Nanobody mutations at the helix and strand surface of a UPF0033 domain

The surface covered by the binder lies near the N-terminus of the target, a UPF0033 domain-containing protein from the Terrabacteria group. It comprises a short strand, the loop that follows it, and a helix face where methionines sit among acidic residues. The binder is a nanobody (VHH) of 126 residues.

Target sequence: MQIVDARGLSCPEPAMMAYDALEEFPNEPVKILVSNATSKVNVSEVARRKRREVTVERDGDDFVIIVQ

Starting binder sequence: QVQLQESGGGLVQAGGSLRLSCAASERNPRIQLMGWFRQGPGKEREFAAAIRLKWGITYYADSVKGRFTISRDNDKNTVYLQMNSLKPDDTAVYYCAANTLYVGLAMRRAEEWNYWGQGTQVTVSS

Predicted starting complex, target first:
């Protein structure tokens, strides 16, 4: 599973990182970590536009986005 | 396997400038982040600067902001560190690093990087 640790980064960087990782790993599970709801929404939208299945979980104040 | 080759270190007087280069091999095209750490006498290796190769977004340690500039030449798989207004406290071994992992602010920790050069000595005299 590929990991994208975008915690602490501001919009638009987490979504940009997610886009790049999903382009590089189109057929592998990707876990994306972000620290705010805006980034969670934007990263999830990037993944859904690429027609990937998205699961979102919380880890304290952070969000864990699993893209399958 | 990624190999990193640093160049450009040396001796310079305070107030002077040096430009470091680090060339990465072409064997791992997934390198997305390159940067520099430094280790001064009696100190731990510390983050200096990094650049995301695709977007050109740069990151600097507070101690070097405004004096150091990181840049890249993606056609040559090379990054540069332009060091201006050098101070004796900048004396260190400078290590090039590269990363195929997608890290954010964790890039400031040396253990988060998976490829390292051998280091080049920079000495700033008074």
């Amino acid at each position: 599973m590929q990991i994208v640790d975008a915690r602490g980064l501001s919009c638009p960087e987490p979504a940009m990182m997610a886009y790049d990782a999903l382009e590089e790993f189109p057929n592998e599970p990707v876990k994306i970590l972000v620290s705010n709801a805006t980034s969670k929404v934007n990263v999830s939208e990037v993944a859904r536009r690429k027609r990937r299945e998205v699961t979102v979980e919380r880890d304290g104040d952070d969000f864990v986005i699993i893209v399958q | 396997q990624v190999q990193l080759q640093e160049s450009g270190g040396g001796l310079v007087q305070a107030g002077g400038s040096l430009r470091l280069s680090c060339a990465a091999s072409e064997r791992n095209p997934r390198i997305q982040l390159m940067g520099w750490f430094r280790q001064g006498p009696g100190k731990e290796r510390e983050f200096a600067a990094a650049i995301r190769l695709k977007w050109g977004i740069t990151y600097y340690a507070d101690s070097v902001k405004g004096r150091f500039t990181i840049s890249r030449d993606n056609d040559k798989n090379t990054v540069y560190l332009q060091m201006n207004s050098l101070k004796p406290d900048d004396t260190a071994v400078y290590y090039c690093a590269a990363n195929t992992l997608y890290v954010g602010l964790a890039m400031r920790r040396a253990e988060e990087w998976n490829y390292w050069g051998q280091g080049t000595q920079v000495t700033v005299s008074s």

Residues are numbered sequentially along each chain, without an antibody numbering scheme. Every structure here is modelled, and every verdict on binding comes from a computed assessment of the interface rather than a measurement.

At the outset, the binder's CDR2 lies against the target helix at Glu13, Met16, Met17 and Asp20. CDR3 pairs with the strand at Asp5 and reaches both the helix and the loop, while CDR1 touches Phe25. Mutations are always in the binder, and each mutant is compared with the reference, the best design up to that point.

(1) The first mutant has histidine in place of Tyr59, a CDR2 residue that hydrogen-bonds to the target's Glu13. Predicted binding is much stronger, and the mutant becomes the reference. His59 keeps the hydrogen bond and also packs against Glu13, as the binder's Arg52 now does. The shorter ring probably lets CDR2 settle more closely around this glutamate.

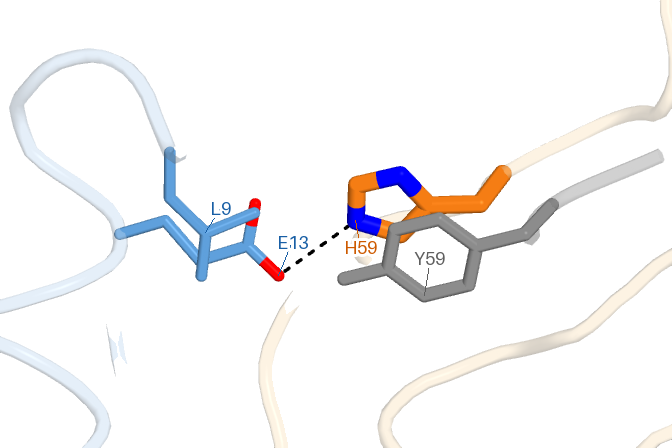
Histidine (orange) in place of Tyr59 (gray), with target residues Leu9 and Glu13 (blue). Dashes in these pictures mark polar contacts in a single prediction; the text goes by what most predictions agree on, which may be fewer bonds.

(2) Isoleucine is put in place of Gly104, which in CDR3 forms a backbone-to-backbone hydrogen bond with the target's Asp5. The mutation is predicted to be strongly deleterious. The binder can no longer be placed reliably, so new contacts cannot be read. A bulky, branched side chain may be hard to accommodate where the two backbones meet.

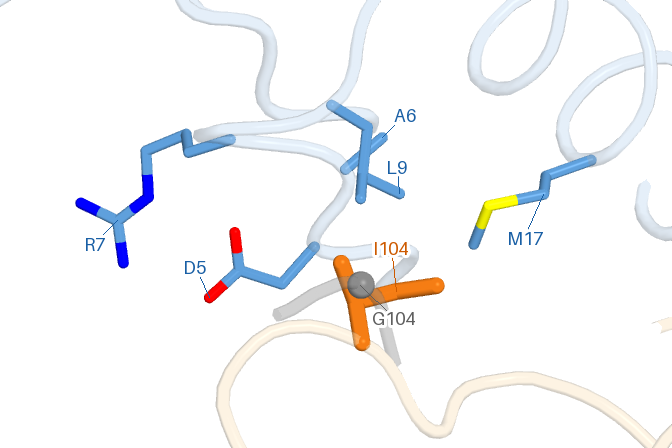
Isoleucine in place of Gly104, with target residues Asp5, Ala6, Arg7, Leu9 and Met17.

(3) With threonine in place of Gly104, the same partner of the target's Asp5 receives a smaller, polar side chain. The modelled interface deteriorates sharply, again without a dependable pose. Hydrophobicity alone is therefore unlikely to be the problem. The position may need glycine's small size or its backbone freedom.

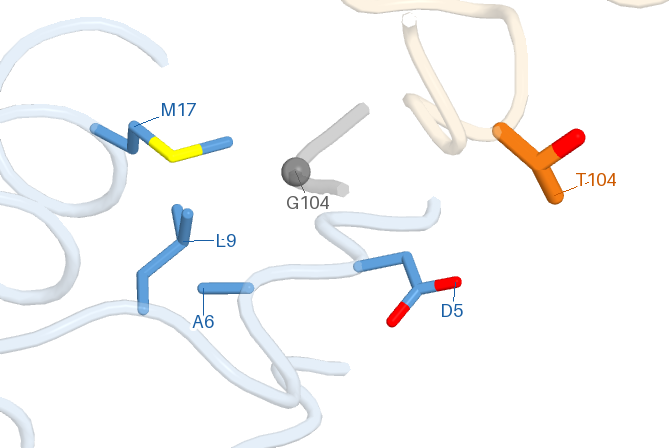
Threonine in place of Gly104, laid onto the reference pose, with target residues Asp5, Ala6, Leu9 and Met17.

(4) This mutant combines phenylalanine in place of Tyr102 with aspartate in place of Gly104. Both original CDR3 residues bond to the backbone of the target's Asp5, and Tyr102 also packs on Val4, Asp20 and Ala21 and hydrogen-bonds to Glu24. The mutant is predicted to bind far more weakly, and its pose is uncertain. Losing glycine and adding an acid near Asp5 is a plausible cause, although this pair cannot separate the two mutations.

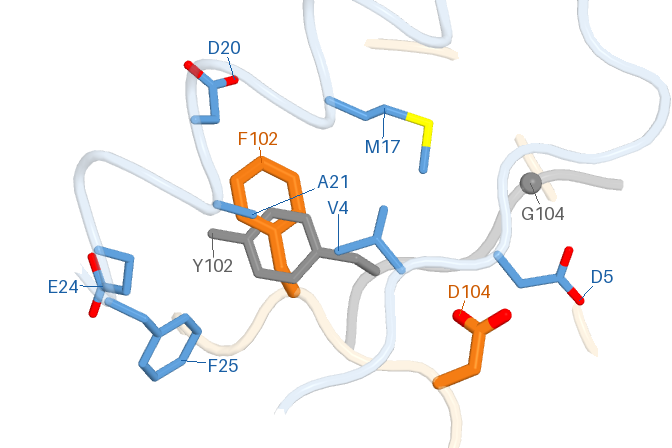
Phenylalanine in place of Tyr102 and aspartate in place of Gly104, with target residues Val4, Asp5, Met17, Asp20, Ala21, Glu24 and Phe25.

(5) Aspartate is introduced in place of Leu105, a CDR3 residue resting on Gly8 and Leu9 of the target loop. The mutation is predicted to be beneficial and is carried forward. Asp105 gives up Leu9, stays against Gly8 and gains a backbone-to-backbone hydrogen bond with Arg7, while the binder's Tyr102 now reaches Met17. Extending the backbone pairing seems to outweigh the lost hydrophobic contact. Arg7 may also favor a nearby negative charge, though no salt bridge appears.

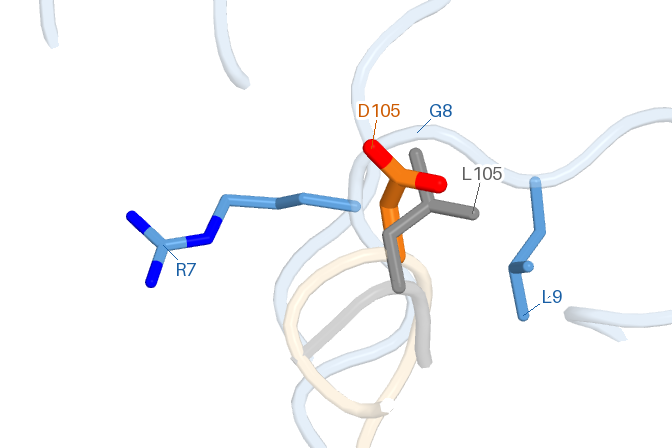
Aspartate in place of Leu105, with target residues Arg7, Gly8 and Leu9.

(6) Here the binder has histidine in place of Gln32 and lysine in place of Val103. Gln32, in CDR1, has no lasting contact with the target, and Val103, in CDR3, only grazes Asp5 and Met17. Predicted binding is stronger, and both mutations enter the reference. The contacts do not explain the gain, since His32 and Lys103 engage the target no more than their predecessors. Added positive charge may suit this acidic surface, but neither mutation can be credited alone.

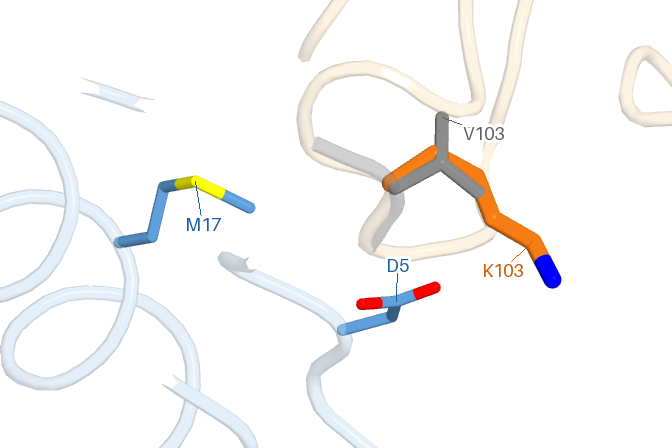
Lysine in place of Val103, with target residues Asp5 and Met17.

(7) Isoleucine in place of Gly104, the backbone partner of the target's Asp5, is now tested in the updated reference. The modelled interface deteriorates greatly. This time a pose is obtained, in which Ile104 keeps the Asp5 bond and packs on Leu9, and the binder's Trp55 touches Tyr19. However, the binder's Asp105 loses Arg7 and Gly8 and lies near the like-charged Asp5. Making room for the side chain appears to displace its neighbor.

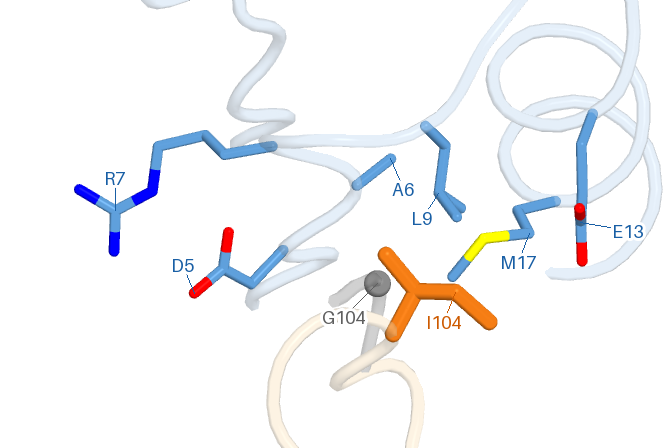
Isoleucine in place of Gly104, with target residues Asp5, Ala6, Arg7, Leu9, Glu13 and Met17.

(8) The next mutant carries histidine in place of Tyr102, which spans the target's Val4, Met17, Asp20 and Ala21 and hydrogen-bonds to Asp5 and Glu24. It is predicted to bind more weakly. His102 retains the hydrogen bonds and the packing on Val4 and Ala21 but loses Met17 and Asp20, while the binder's Trp55 gains Tyr19. A smaller, more polar ring probably fills the space between strand and helix less well.

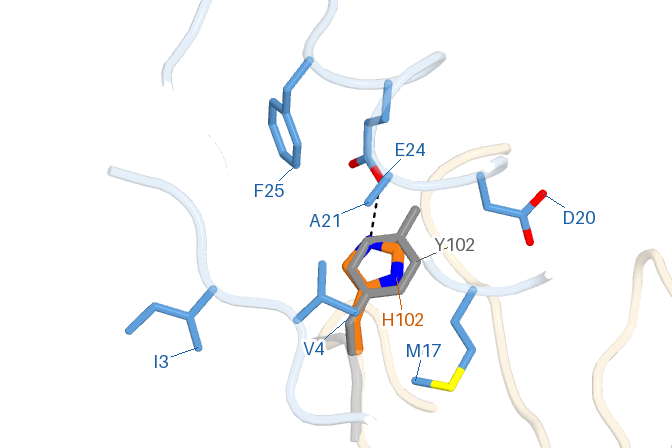
Histidine in place of Tyr102, with target residues Ile3, Val4, Met17, Asp20, Ala21, Glu24 and Phe25.

(9) Histidine in place of Arg52 is paired with tryptophan in place of Tyr102. Arg52, in CDR2, packs on the target's Glu13 and Met17 and forms a salt bridge with Glu13 in the reference, while Tyr102 bridges strand and helix. Predicted binding is much weaker. His52 exchanges those contacts for a hydrogen bond to Asp20. Trp102 keeps the Asp5 bond and packs on Val4, Met17, Ala21, Glu24 and Phe25, but loses Asp20 and the hydrogen bond to Glu24. The missing salt bridge is a likely cost, though either mutation could contribute.

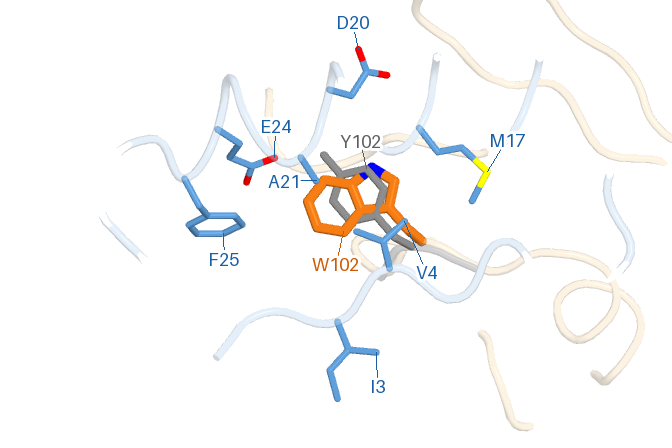
Tryptophan in place of Tyr102, with target residues Ile3, Val4, Met17, Asp20, Ala21, Glu24 and Phe25.

(10) Valine stands in place of Ala106, a CDR3 residue that merely brushes the target's Asp5. The mutation is predicted to be highly deleterious. Val106 makes the same faint contact, and the binder's Tyr102 loses Met17, which hardly explains so large an effect. The branched side chain may disturb the shape of CDR3.

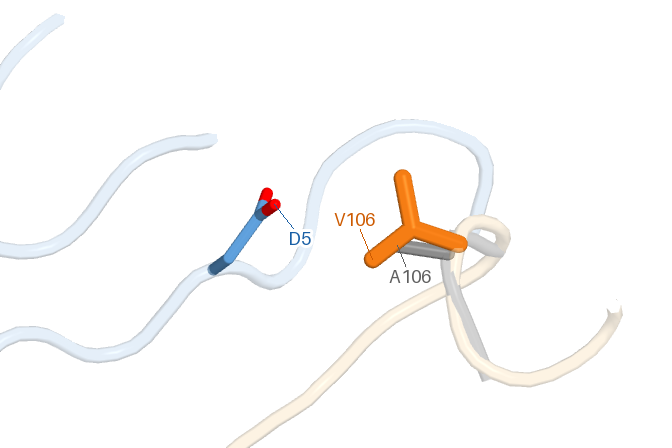
Valine in place of Ala106, with target residue Asp5.

(11) This mutant has tryptophan in place of Lys103 and glutamate in place of Asp105. Lys103 lightly touches the target's Asp5 and Met17, whereas Asp105 bonds to the Arg7 backbone and packs on Gly8. The modelled interface deteriorates severely, and no trustworthy pose emerges. Larger residues on both sides of Gly104 may obstruct the backbone pairing, and a positive charge is also lost, but the two mutations cannot be judged separately.

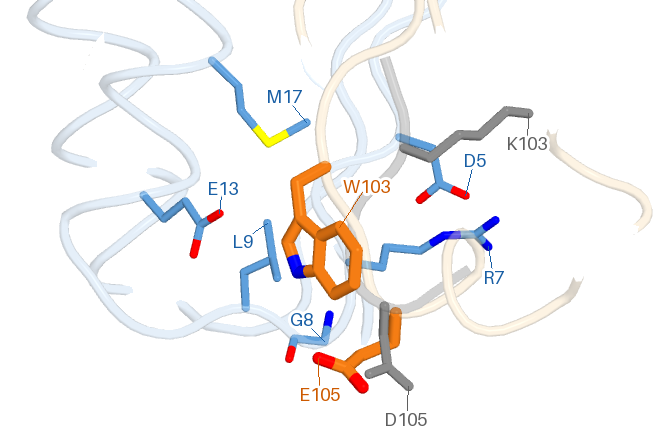
Tryptophan in place of Lys103 and glutamate in place of Asp105, laid onto the reference pose, with target residues Asp5, Arg7, Gly8, Leu9, Glu13 and Met17.

(12) Leucine is placed in place of Gly104, at the backbone bond to the target's Asp5. The mutant is predicted to bind much more weakly. Leu104 scarcely reaches Asp5, and the binder's Asp105, Tyr102 and Trp55 lose the Arg7 bond, Met17 and packing on Asp20, respectively. Instead, its Lys103 pairs with the Ile3 backbone, Tyr102 meets Phe25 and Arg30 meets Glu24. The binder seems to slide along the strand, so even a side chain that branches farther from the backbone fits poorly.

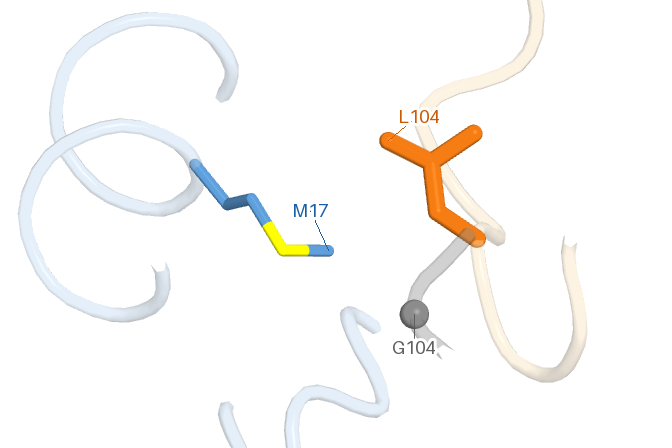
Leucine in place of Gly104, with the reference binder laid onto the new pose and target residue Met17 drawn.

(13) Alanine in place of Lys103 now accompanies leucine in place of Gly104, altering both the light contact with the target's Asp5 and Met17 and the residue bonded to Asp5. Predicted binding is far weaker. Ala103 touches as lightly as lysine, while Leu104 packs on Leu9 without the Asp5 bond. The binder's Asp105 loses Arg7 and Gly8, Tyr102 loses Met17, and Trp55 gains Tyr19. A smaller neighbor apparently cannot compensate for the leucine.

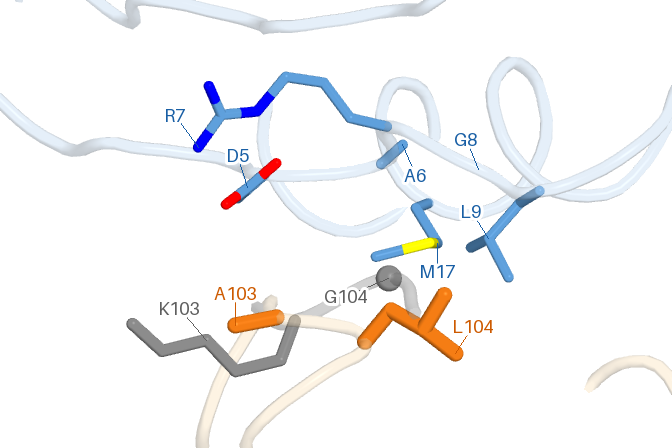
Alanine in place of Lys103 and leucine in place of Gly104, with target residues Asp5, Ala6, Arg7, Gly8, Leu9 and Met17.

(14) Phenylalanine in place of Tyr102, now alone, removes the hydroxyl from the residue that bridges strand and helix and hydrogen-bonds to the target's Glu24. The mutation is predicted to be neutral, and the reference keeps tyrosine. Phe102 retains Val4, Asp20, Ala21 and the Asp5 bond, loses Met17, and packs on Glu24 instead of bonding to it. The binder's Arg30 and Trp55 gain Glu24 and Tyr19, respectively. The ring seems to matter more than the hydroxyl, which points to Asp104 as the likelier liability in mutant 4.

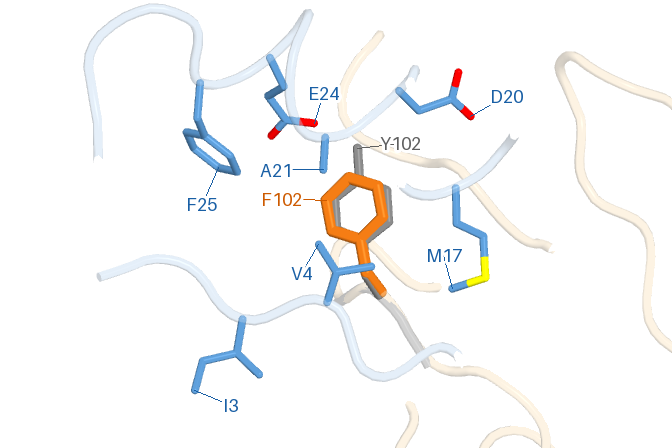
Phenylalanine in place of Tyr102, with target residues Ile3, Val4, Met17, Asp20, Ala21, Glu24 and Phe25.

(15) The binder receives tyrosine in place of Arg52, which packs on the target's Glu13 and Met17 and pairs its charge with Glu13. The modelled interface deteriorates markedly. Tyr52 holds on to Met17 but loses Glu13 altogether. Together with mutant 9, this suggests that the position needs a long, positively charged side chain.

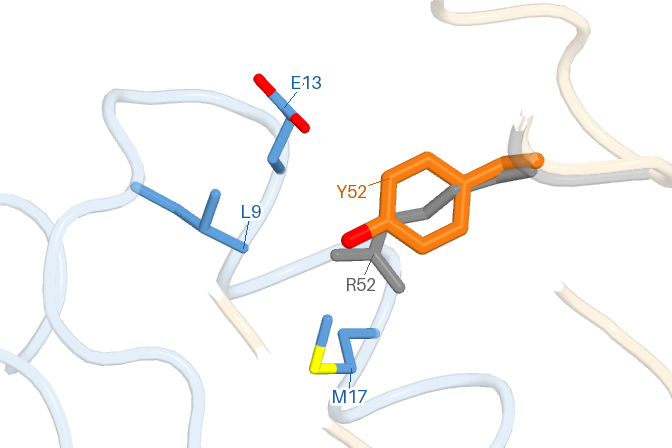
Tyrosine in place of Arg52, with target residues Leu9, Glu13 and Met17.

(16) Tyrosine is put in place of Arg30, a CDR1 residue that in the reference only skims the target's Glu24. Predicted binding is essentially unchanged, and the mutation is not retained. Tyr30 packs on Glu24, but this contact at the rim of the interface seems to add little.

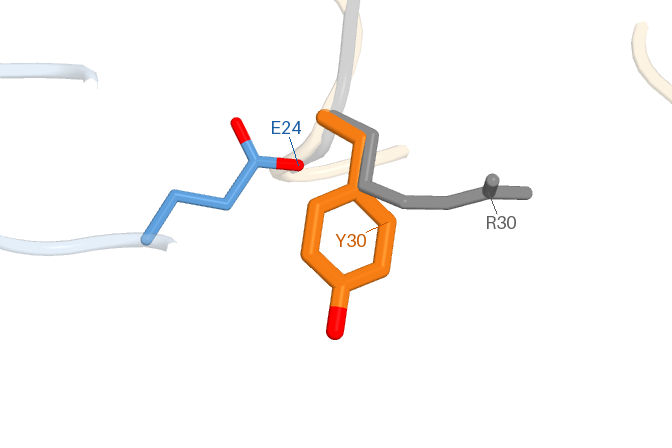
Tyrosine in place of Arg30, with target residue Glu24.

The best design overall is mutant 6, which carries His32, His59, Lys103 and Asp105. Its interface is modelled with confidence, and it is predicted to bind much more tightly than the starting design.

Final binder sequence: QVQLQESGGGLVQAGGSLRLSCAASERNPRIHLMGWFRQGPGKEREFAAAIRLKWGITHYADSVKGRFTISRDNDKNTVYLQMNSLKPDDTAVYYCAANTLYKGDAMRRAEEWNYWGQGTQVTVSS

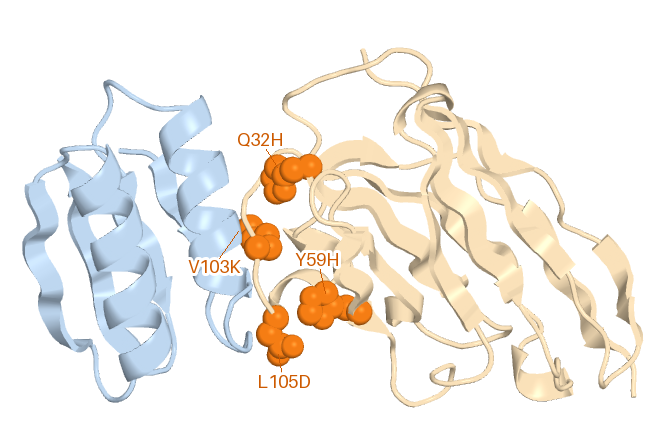
The final complex, with the target in pale blue, the binder in pale orange and the side chains that differ from the start as orange spheres.

Against the target helix, the predictions favor a polar, positively charged grip on Glu13, supplied by the binder's Arg52 and His59. Lys54 forms a salt bridge with the target's Asp20, and Trp55 and Ile57 cover Met16, although these three positions are never varied. Between helix and strand, binder position 102 favors a six-membered aromatic ring, with tyrosine or phenylalanine preferred over histidine.

Along the target's strand and loop, the predictions favor close backbone pairing with Asp5 and Arg7, obtained with glycine at binder position 104, aspartate rather than leucine at 105, and a small alanine at 106. His32 and Lys103 are supported only as a pair, and position 30 accepts arginine or tyrosine. The changes to avoid are replacing Gly104, adding bulk around it, and giving up the arginine that meets Glu13.